Substitutions in a minibinder against a CZB domain-containing protein

The target is a CZB domain-containing protein from Sulfurimonadaceae.

Target sequence: MIEFENRMQKLQMNSSKIQEETTDVTYSTFAVLSKLDHLIFKANGYKTVFSEEVKGHFPNDNECRLGKWYFEGLGKEKFGTCASFSKMQTPHKEVHENIKKAVECVENGTCAQDAQNIMTYFNNAEKASSEVISILSKLIEEEKGTRHKK

Starting binder sequence: SIIEKIRAIIRQIEQAIDDLSRPPFNVEVLRRVHDRIRAAYDEHERRGGGSPEALFRLLQRMLAILVEGRDEAREILRRQ

Predicted complex (target, then binder):
């Protein structure tokens, strides 16, 4: 009986560990997808400005996959109490707003005249994008730490 | 173990994304890569894919799409 109970406890511990690791890599997979979404968003911005033709779509921060996850989805549910969660909104909005500002030159016909401002917008978007990625990594670690303390 | 395989493939995916992130961008290749990955992810979600095996299959598909796109973008650039 004691030997059987010890074996059952070990199996339960191993199953719980596998579930936690599966959750961690599922979150990491979402972070990868978010990185790709924002790579495409920025690439469309660069191409639009250089071609002076609209290439792709430029939604607001609340309309992209990460934004929906943050405001309306599992992000708020799973990570809403993490210290870094509230810190994501500003840099995420900055990515979208700076790219949208850069591409306005196409409708205005001002891409050559505004070149310095446009480069500033792209630099701001790159810095903000790096911050979003960093915060996503911190959220994954913070949520993981919260699970282990319970 | 399946979890170790998943962690390793995520690292490969991140490297492939870094390779694709270097200017000059090929926007048409990137858009196709992105659309194919979105479709694979949506199919994974529709199937209720919460298991490590399902996740690994998704990540294998994502990596294949990224490598194909990276190789295509490199070939187009070489011809220029």
């Amino acid at each position: 009986m004691i030997e059987f109970e010890n074996r059952m406890q070990k199996l339960q511990m191993n199953s719980s560990k596998i579930q936690e690791e599966t959750t961690d890599v599922t979150y990491s997979t979402f972070a990868v997808l978010s990185k790709l979404d924002h790579l495409i968003f920025k690439a469309n911005g660069y191409k639009t400005v250089f071609s002076e033709e609209v290439k792709g779509h430029f939604p607001n921060d609340n309309e992209c996959r990460l934004g929906k996850w943050y405001f309306e989805g599992l992000g708020k549910e799973k990570f809403g109490t993490c210290a870094s969660f509230s810190k994501m909104q500003t840099p995420h909005k900055e990515v979208h707003e700076n790219i949208k500002k850069a591409v306005e030159c196409v409708e205005n016909g001002t891409c050559a005249q505004d070149a310095q401002n446009i480069m500033t917008y792209f630099n701001n978007a790159e810095k903000a994008s790096s911050e979003v990625i960093s915060i996503l990594s911190k959220l994954i670690e913070e949520e993981k730490g919260t699970r282990h303390k319970k | 173990s399946i979890i170790e395989k998943i962690r390793a493939i995520i690292r490969q995916i991140e490297q492939a994304i870094d390779d694709l992130s270097r200017p000059p961008f090929n926007v048409e290749v990137l858009r196709r890569v992105h659309d194919r990955i979105r479709a694979a992810y949506d199919e994974h979600e529709r199937r209720g894919g919460g298991s490590p095996e399902a996740l690994f299959r998704l990540l294998q598909r994502m990596l294949a799409i990224l490598v194909e796109g990276r190789d295509e973008a490199r070939e187009i650039l070489r011809r220029q």

All structures and binding effects described here, however plausible, are computed rather than measured.

Problem 1. Could R7L weaken the starting design's interaction with the target?

Solution. Yes, it is predicted to weaken it. Arg7, in the binder's first helix, rests against target Val25. Leucine might seem a good partner for valine, but this candidate has no reliably modelled position on the target. Arginine's reach or positive charge may matter here. The starting design remains the running best.

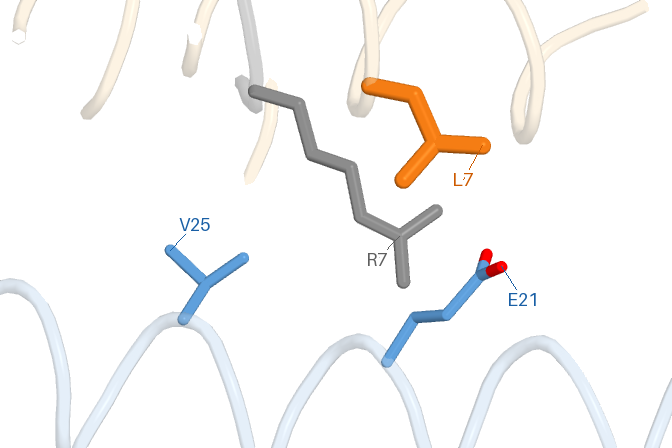
R7L near target Glu21 and Val25, with the old side chain in gray, the new one in orange and target residues in blue. The close-ups each come from a single predicted structure, whose polar contacts are dashed; some don't hold up in repeat predictions, and the text doesn't count them.

Problem 2. Is the candidate with R7L and L30Y worth synthesizing if the goal is tighter binding?

Solution. No, it is expected to bind worse. Besides replacing the arginine that meets target Val25, it enlarges Leu30, in the binder's second helix, which lightly brushes target Leu39, Ile40 and Ala43. No dependable complex emerges, and tyrosine's effect cannot be separated from that of R7L, already unfavorable alone. Neither substitution is kept.

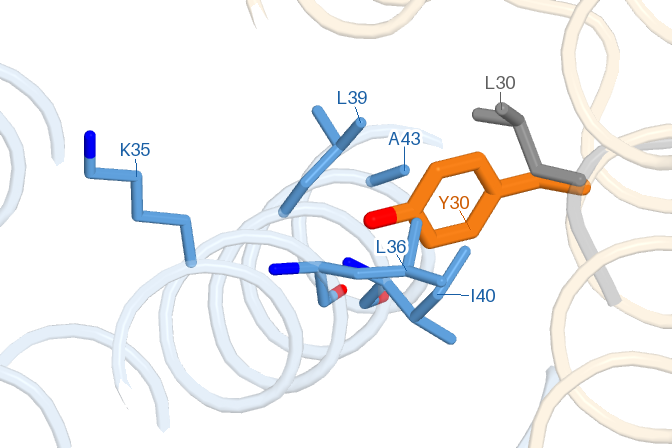
L30Y, with the candidate laid onto the earlier design's pose, beside target Lys35, Leu36, Leu39, Ile40 and Ala43.

Problem 3. Does combining I10L and F25I raise, lower or preserve binding to the target?

Solution. It raises predicted binding greatly. In the binder's first helix, Ile10 presses on target Val25, whereas Leu10 reaches lightly across Val25, Ser28, Thr29 and Val32. In the binder's loop, Phe25 lies against target Tyr46, while Ile25 has no consistent partner.

The gains appear elsewhere: binder Glu14 meets target Val32, binder Leu30 settles against target Leu39, and binder Asp42 forms a salt bridge with target Arg65. The new shapes may let the helices seat better, though neither substitution can be credited alone. This candidate becomes the running best.

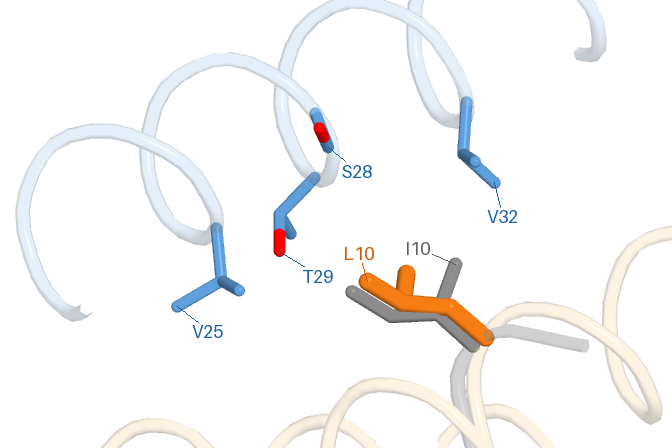
I10L beside target Val25, Ser28, Thr29 and Val32.

Problem 4. Could H34F together with L59F weaken the interaction?

Solution. Yes, the predicted weakening is large. His34, in the binder's second helix, lies against target Leu36, Asp37 and Ile40 and hydrogen bonds to Asp37. Leu59, in its third helix, contacts target Thr29. The candidate cannot be placed with confidence. Phenylalanine cannot make histidine's hydrogen bond and adds bulk at both sites, so either change could be responsible. Both are dropped.

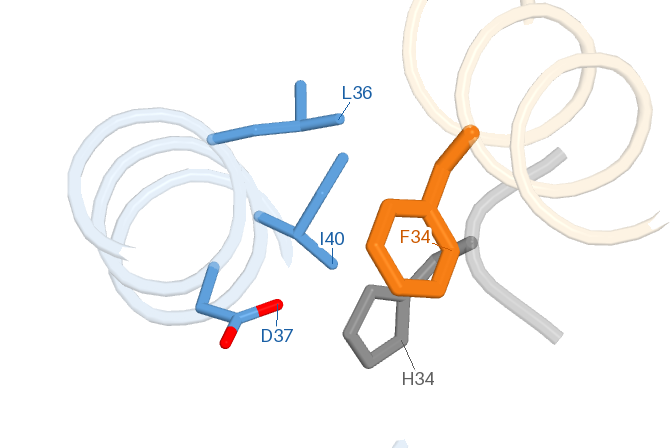
H34F beside target Leu36, Asp37 and Ile40.

Problem 5. Is the L10S candidate worth making for tighter binding?

Solution. No, its computed binding is far worse. Binder Leu10 only grazes target Val25, Ser28, Thr29 and Val32, yet with serine there is no convincing bound arrangement. Leucine probably fills space between the helices that a small polar side chain leaves empty, so light contact need not mean a residue is dispensable. Leu10 stays.

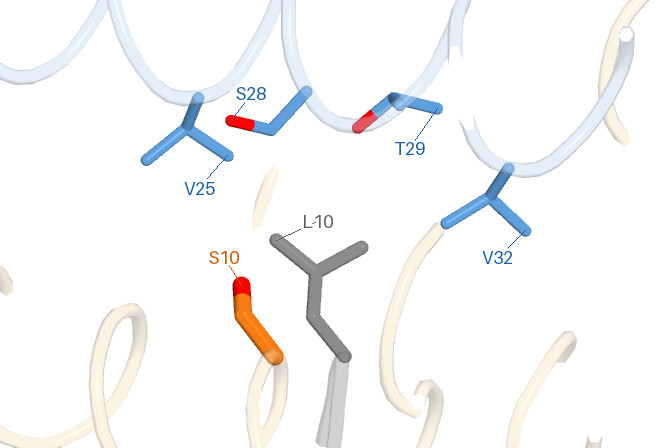
L10S among target Val25, Ser28, Thr29 and Val32.

Problem 6. Do L30F and H34N together raise, lower or preserve binding?

Solution. They lower predicted binding sharply. In the running best, binder Leu30 sits against target Leu39 and Ile40, and binder His34, one turn along, covers target Leu36 and Ile40 while bonding to Asp37. The candidate's placement is too uncertain to show new contacts. Phenylalanine may crowd the first site and the shorter asparagine may underfill the second, but their effects are not separated. Neither is carried forward.

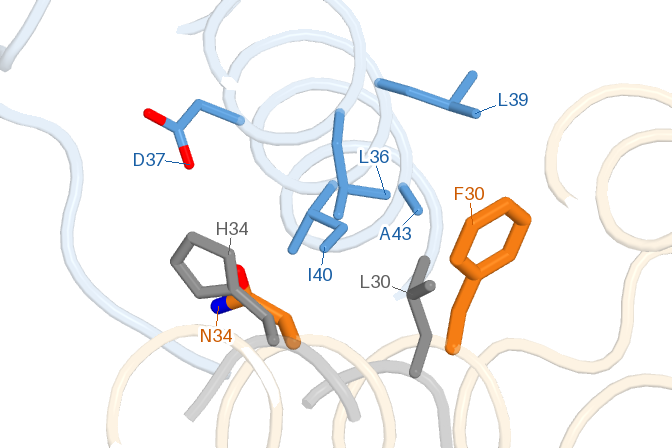
L30F and H34N with target Leu36, Asp37, Leu39, Ile40 and Ala43.

Problem 7. Could L10D combined with I25F weaken the interaction?

Solution. Yes, it is expected to weaken it severely. Binder Asp10 skims only target Val25 and Ser28, while the restored Phe25 lies against target Leu39, Ala43 and Tyr46, where Ile25 has no lasting contact. Binder Arg7 trades target Val25 for a salt bridge with Glu21, and binder Ile17 and Met62 gain target Val32 and Thr29, respectively. However, binder Glu14 leaves target Val32, and binder Asp18 loses its salt bridge to target Lys35.

A plausible reading is that a carboxylate on this largely nonpolar patch costs more than the added packing repays. The running best is unchanged.

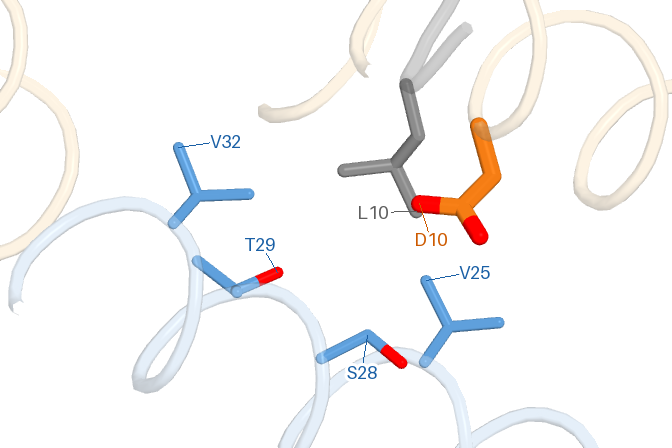
L10D near target Val25, Ser28, Thr29 and Val32.

Problem 8. If tighter binding is the goal, is R7Q worth synthesizing?

Solution. No, it is predicted to bind much worse. Binder Arg7 leans on target Val25, and with glutamine the complex is no longer well defined. Both a nonpolar and a neutral polar replacement now fare poorly, suggesting that a long, positive side chain suits this spot near the acidic target residues Glu21 and Asp24. Arg7 is retained.

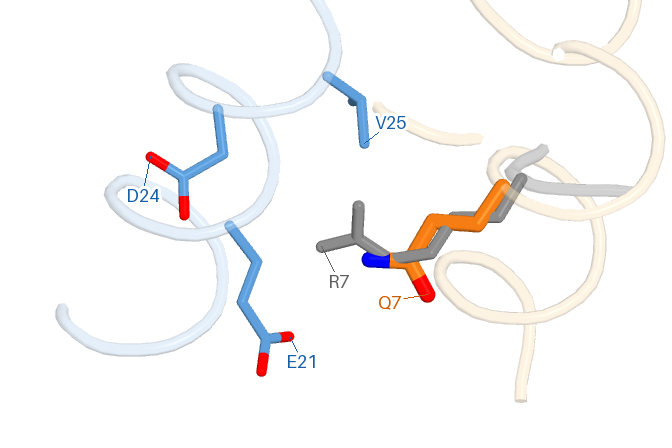
R7Q beside target Glu21, Asp24 and Val25.

Problem 9. Does I3E raise, lower or preserve binding?

Solution. It lowers computed binding by a wide margin. Ile3, near the beginning of the binder's first helix, rests against target Glu21. The glutamate candidate finds no trustworthy placement. It replaces a nonpolar side chain with a negative charge beside another negative charge, so repulsion and lost packing are both likely causes. Ile3 stays.

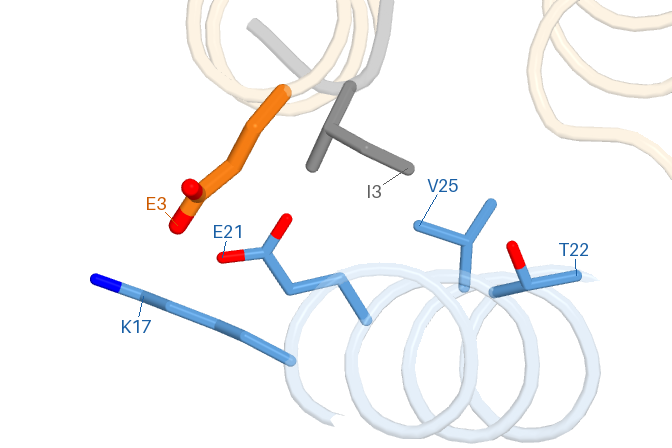
I3E with target Lys17, Glu21, Thr22 and Val25.

Problem 10. Could E14Y with L55M weaken the interaction?

Solution. Yes, a large loss is predicted. Glu14, in the binder's first helix, contacts target Val32 and forms a salt bridge with Lys35. Leu55, in its third helix, meets target Val25. How the candidate would sit is unclear. Tyrosine cannot keep the salt bridge, and methionine is more flexible than leucine, but the loss cannot be assigned to either. Both are set aside.

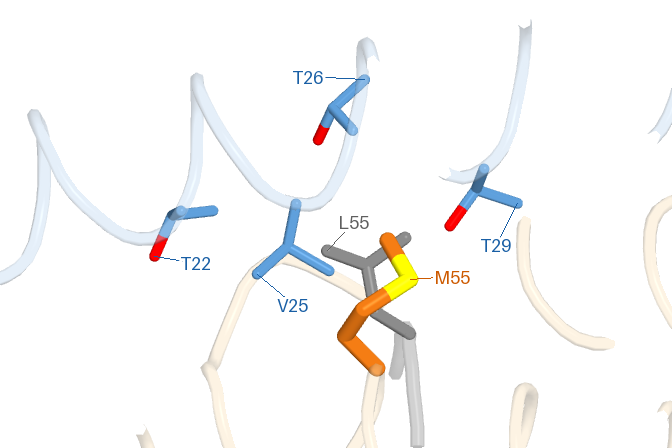
L55M beside target Thr22, Val25, Thr26 and Thr29.

Problem 11. Is the L30M candidate worth synthesizing for tighter binding?

Solution. No, it is expected to bind far worse. Binder Leu30 nestles against target Leu39 and Ile40, whereas methionine leaves the binding mode unresolved. Since both side chains are nonpolar, hydrophobicity alone seems insufficient, and the site may depend on leucine's compact, branched shape. Leu30 remains.

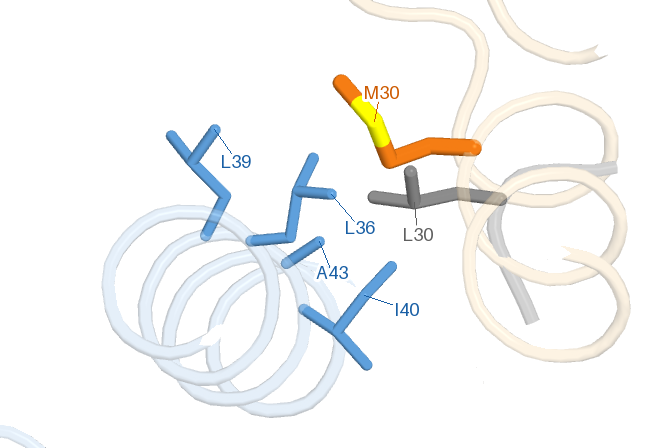
L30M near target Leu36, Leu39, Ile40 and Ala43.

Problem 12. Does E14K raise, lower or preserve binding?

Solution. It lowers predicted binding. Binder Lys14 keeps the contact that glutamate makes with target Val32, but the salt bridge to target Lys35 disappears. Because the packing survives, the lost charge pairing is the likeliest explanation. Glu14 is kept.

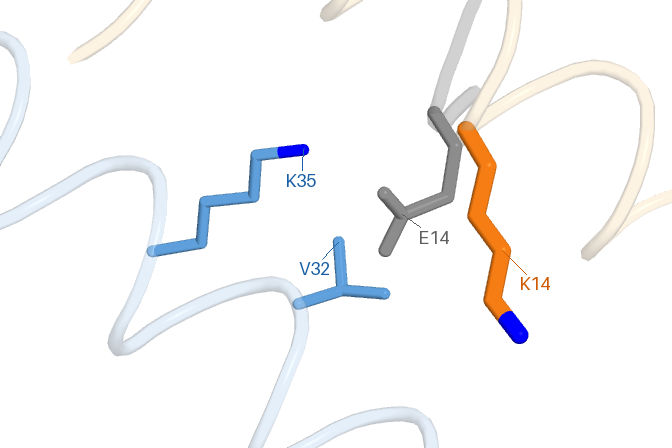
E14K beside target Val32 and Lys35.

Problem 13. Could I13M weaken the interaction with the target?

Solution. Unlikely; it is predicted to strengthen it. Position 13, in the binder's first helix, makes only glancing contact with target Val32 as either isoleucine or methionine, so its own contacts do not explain the gain. Along the same helix, binder Ile3 gains target Thr22, and binder Leu10 closes in on target Ser28 and Thr29, perhaps through a small adjustment in seating. I13M joins the running best.

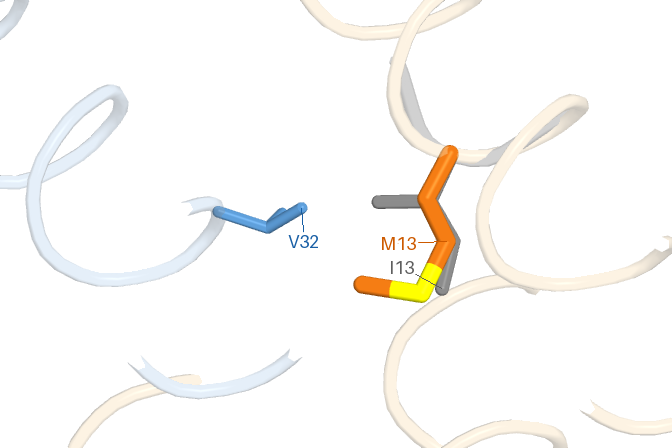
I13M next to target Val32.

Problem 14. Is the candidate with M13I and R31A worth making if the goal is tighter binding?

Solution. No, its modelled binding is worse. Arg31, in the binder's second helix, hydrogen bonds to target Asn44, while Ala31 merely brushes target Ile40. Binder position 13 still grazes target Val32, but binder Leu10 loses its packing against target Thr29. Undoing the favorable I13M could account for the decline, so the hydrogen bond's value remains uncertain. Met13 and Arg31 stay.

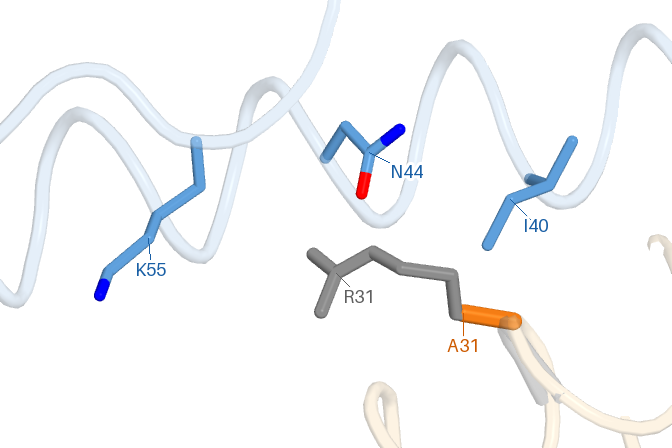
R31A with target Ile40, Asn44 and Lys55.

Problem 15. Does L30K raise, lower or preserve binding?

Solution. It lowers expected binding steeply. Binder Leu30 faces the nonpolar target residues Leu39 and Ile40, and the lysine candidate yields no credible complex. Lysine lacks leucine's branching and would probably have to shed water from its charged tip to occupy this patch. The substitution is discarded.

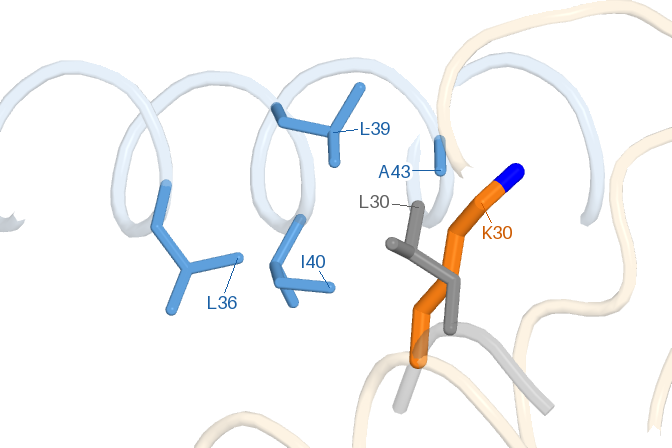
L30K among target Leu36, Leu39, Ile40 and Ala43.

Problem 16. Could R31M together with L55E weaken the interaction?

Solution. Yes, the computed interaction is much weaker. Binder Met31 contacts target Lys47 in place of arginine's hydrogen bond to Asn44. Binder Leu55 lies against target Val25 and Thr29, but Glu55 holds no stable contact. The whole binder shifts, and its Leu10, Ser21 and His34 lose their packing against target Val25, Leu39 and Leu36, respectively. A charge replacing nonpolar packing at position 55 could drive the shift, although R31M may contribute. Neither is kept.

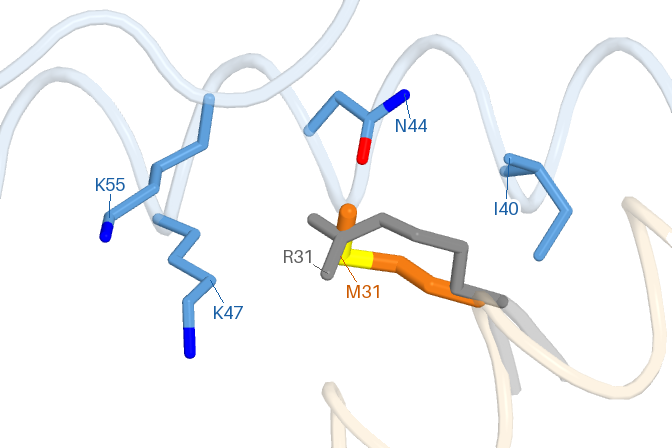
R31M near target Ile40, Asn44, Lys47 and Lys55.

Problem 17. Is L30Y on its own worth synthesizing for tighter binding?

Solution. No, it is predicted to bind far worse. With tyrosine replacing the binder leucine that fits against target Leu39 and Ile40, no clear docking arrangement is found. This time the effect belongs to L30Y alone. A broad ring with a hydroxyl group probably suits the site poorly, consistent with the narrow shape preference suggested by methionine and lysine. Leu30 stays.

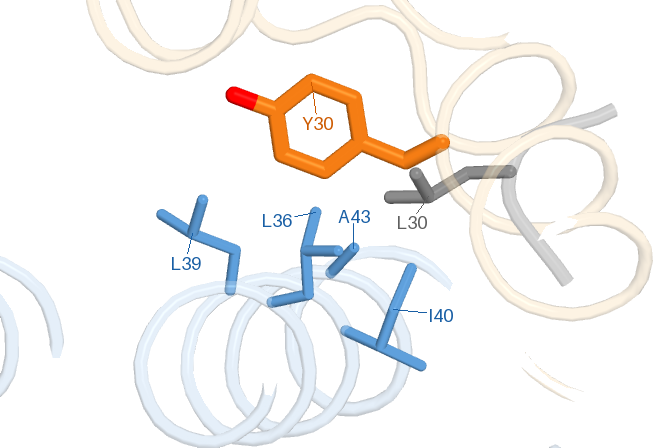
L30Y beside target Leu36, Leu39, Ile40 and Ala43.

Problem 18. Does I6S raise, lower or preserve binding?

Solution. It raises predicted binding. Ile6, in the binder's first helix, presses against target Val25, which Ser6 scarcely reaches. Meanwhile, target Thr29 gains packing from binder Tyr41 and loses it from binder Leu10. These contacts do not clearly explain the improvement, though a smaller side chain may give neighboring residues room to settle. I6S is carried into the running best.

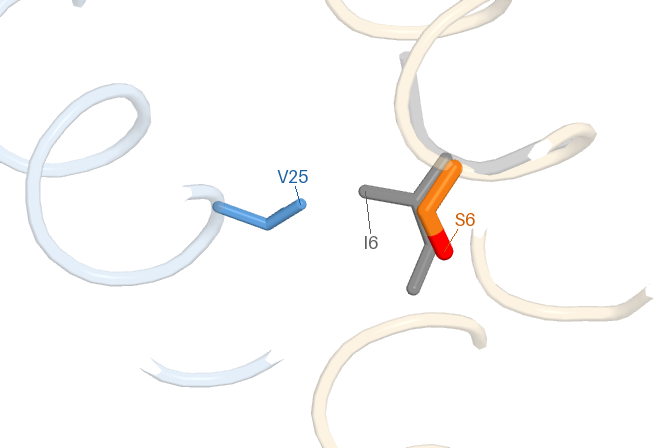
I6S next to target Val25.

Problem 19. Could I37V with R38V weaken the interaction?

Solution. Unlikely; the pair is expected to strengthen it. In the binder's second helix, Val37 keeps isoleucine's contact with target Leu36. Binder Arg38 holds a positive charge close to target Arg65, whereas Val38 rests against that residue without one. Binder Ile17 and Leu66 also gain contact with target Leu36. Relief of repulsion is a reasonable explanation, and the smaller side chains may allow a closer approach, but neither substitution is tested alone. Both are kept.

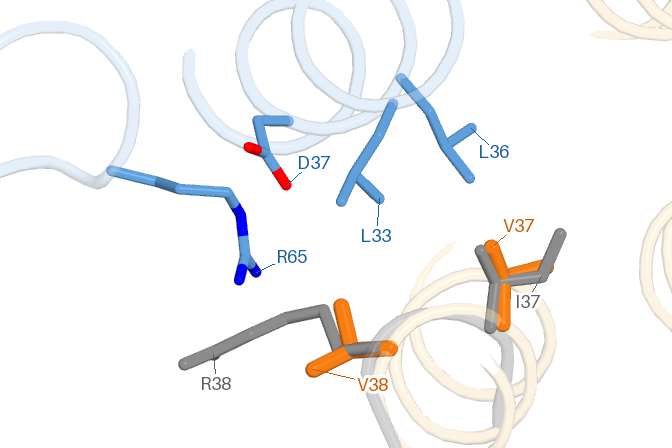
R38V and I37V with target Leu33, Leu36, Asp37 and Arg65.

The best design overall is this last candidate, which carries I6S, I10L, I13M, F25I, I37V and R38V. Its predicted binding is far better than that of the start, and its interface is modelled with confidence.

Final binder sequence: SIIEKSRAILRQMEQAIDDLSRPPINVEVLRRVHDRVVAAYDEHERRGGGSPEALFRLLQRMLAILVEGRDEAREILRRQ

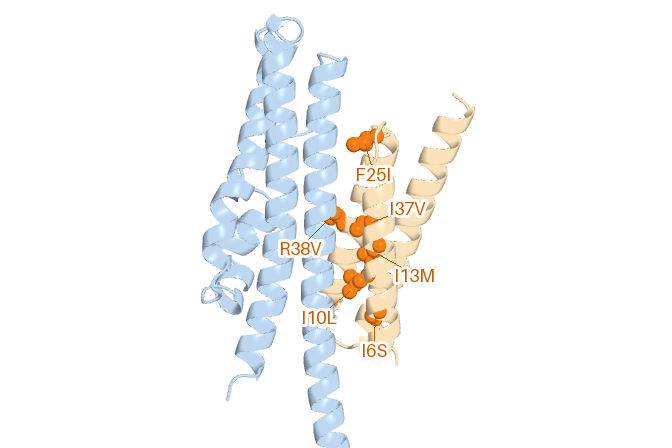
The whole final complex, with the target in pale blue, the binder in pale orange and the side chains that differ from the start as orange spheres.

The predictions favor a binder that lays well-fitted nonpolar side chains along the target's helical surface from Val25 to Ile40. Binder position 30 shows the clearest preference, for leucine against target Leu39 and Ile40. Leucine also suits position 10, over target Val25, Ser28 and Thr29, as do isoleucine at position 3, by target Glu21 and Thr22, and methionine at position 13, by target Val32. Binder Leu55 and Leu59 extend the packing, and Ile25 reaches target Tyr46 in the final complex, though these positions are changed only in paired substitutions.

Around this packing, the predictions favor complementary polar groups. Binder Arg7 forms a salt bridge with target Asp24 in the final complex, and binder Glu14 forms one with target Lys35; single substitutions support both residues. Less directly supported are the hydrogen bonds from binder His34 and Arg31 to target Asp37 and Asn44, and the salt bridges from binder Asp18, Glu28 and Asp42 to target Lys35, Lys47 and Arg65, respectively. Smaller side chains are favored in places: serine at binder position 6, and valines at 37 and 38 taken together.

The predictions argue against longer, aromatic or charged residues at binder position 30, small polar residues at 10, a negative charge at 3, and removing the charge at 7 or reversing it at 14. With less certainty, they also disfavor acidic residues at binder positions 10 and 55, replacing His34, and a positive charge facing target Arg65.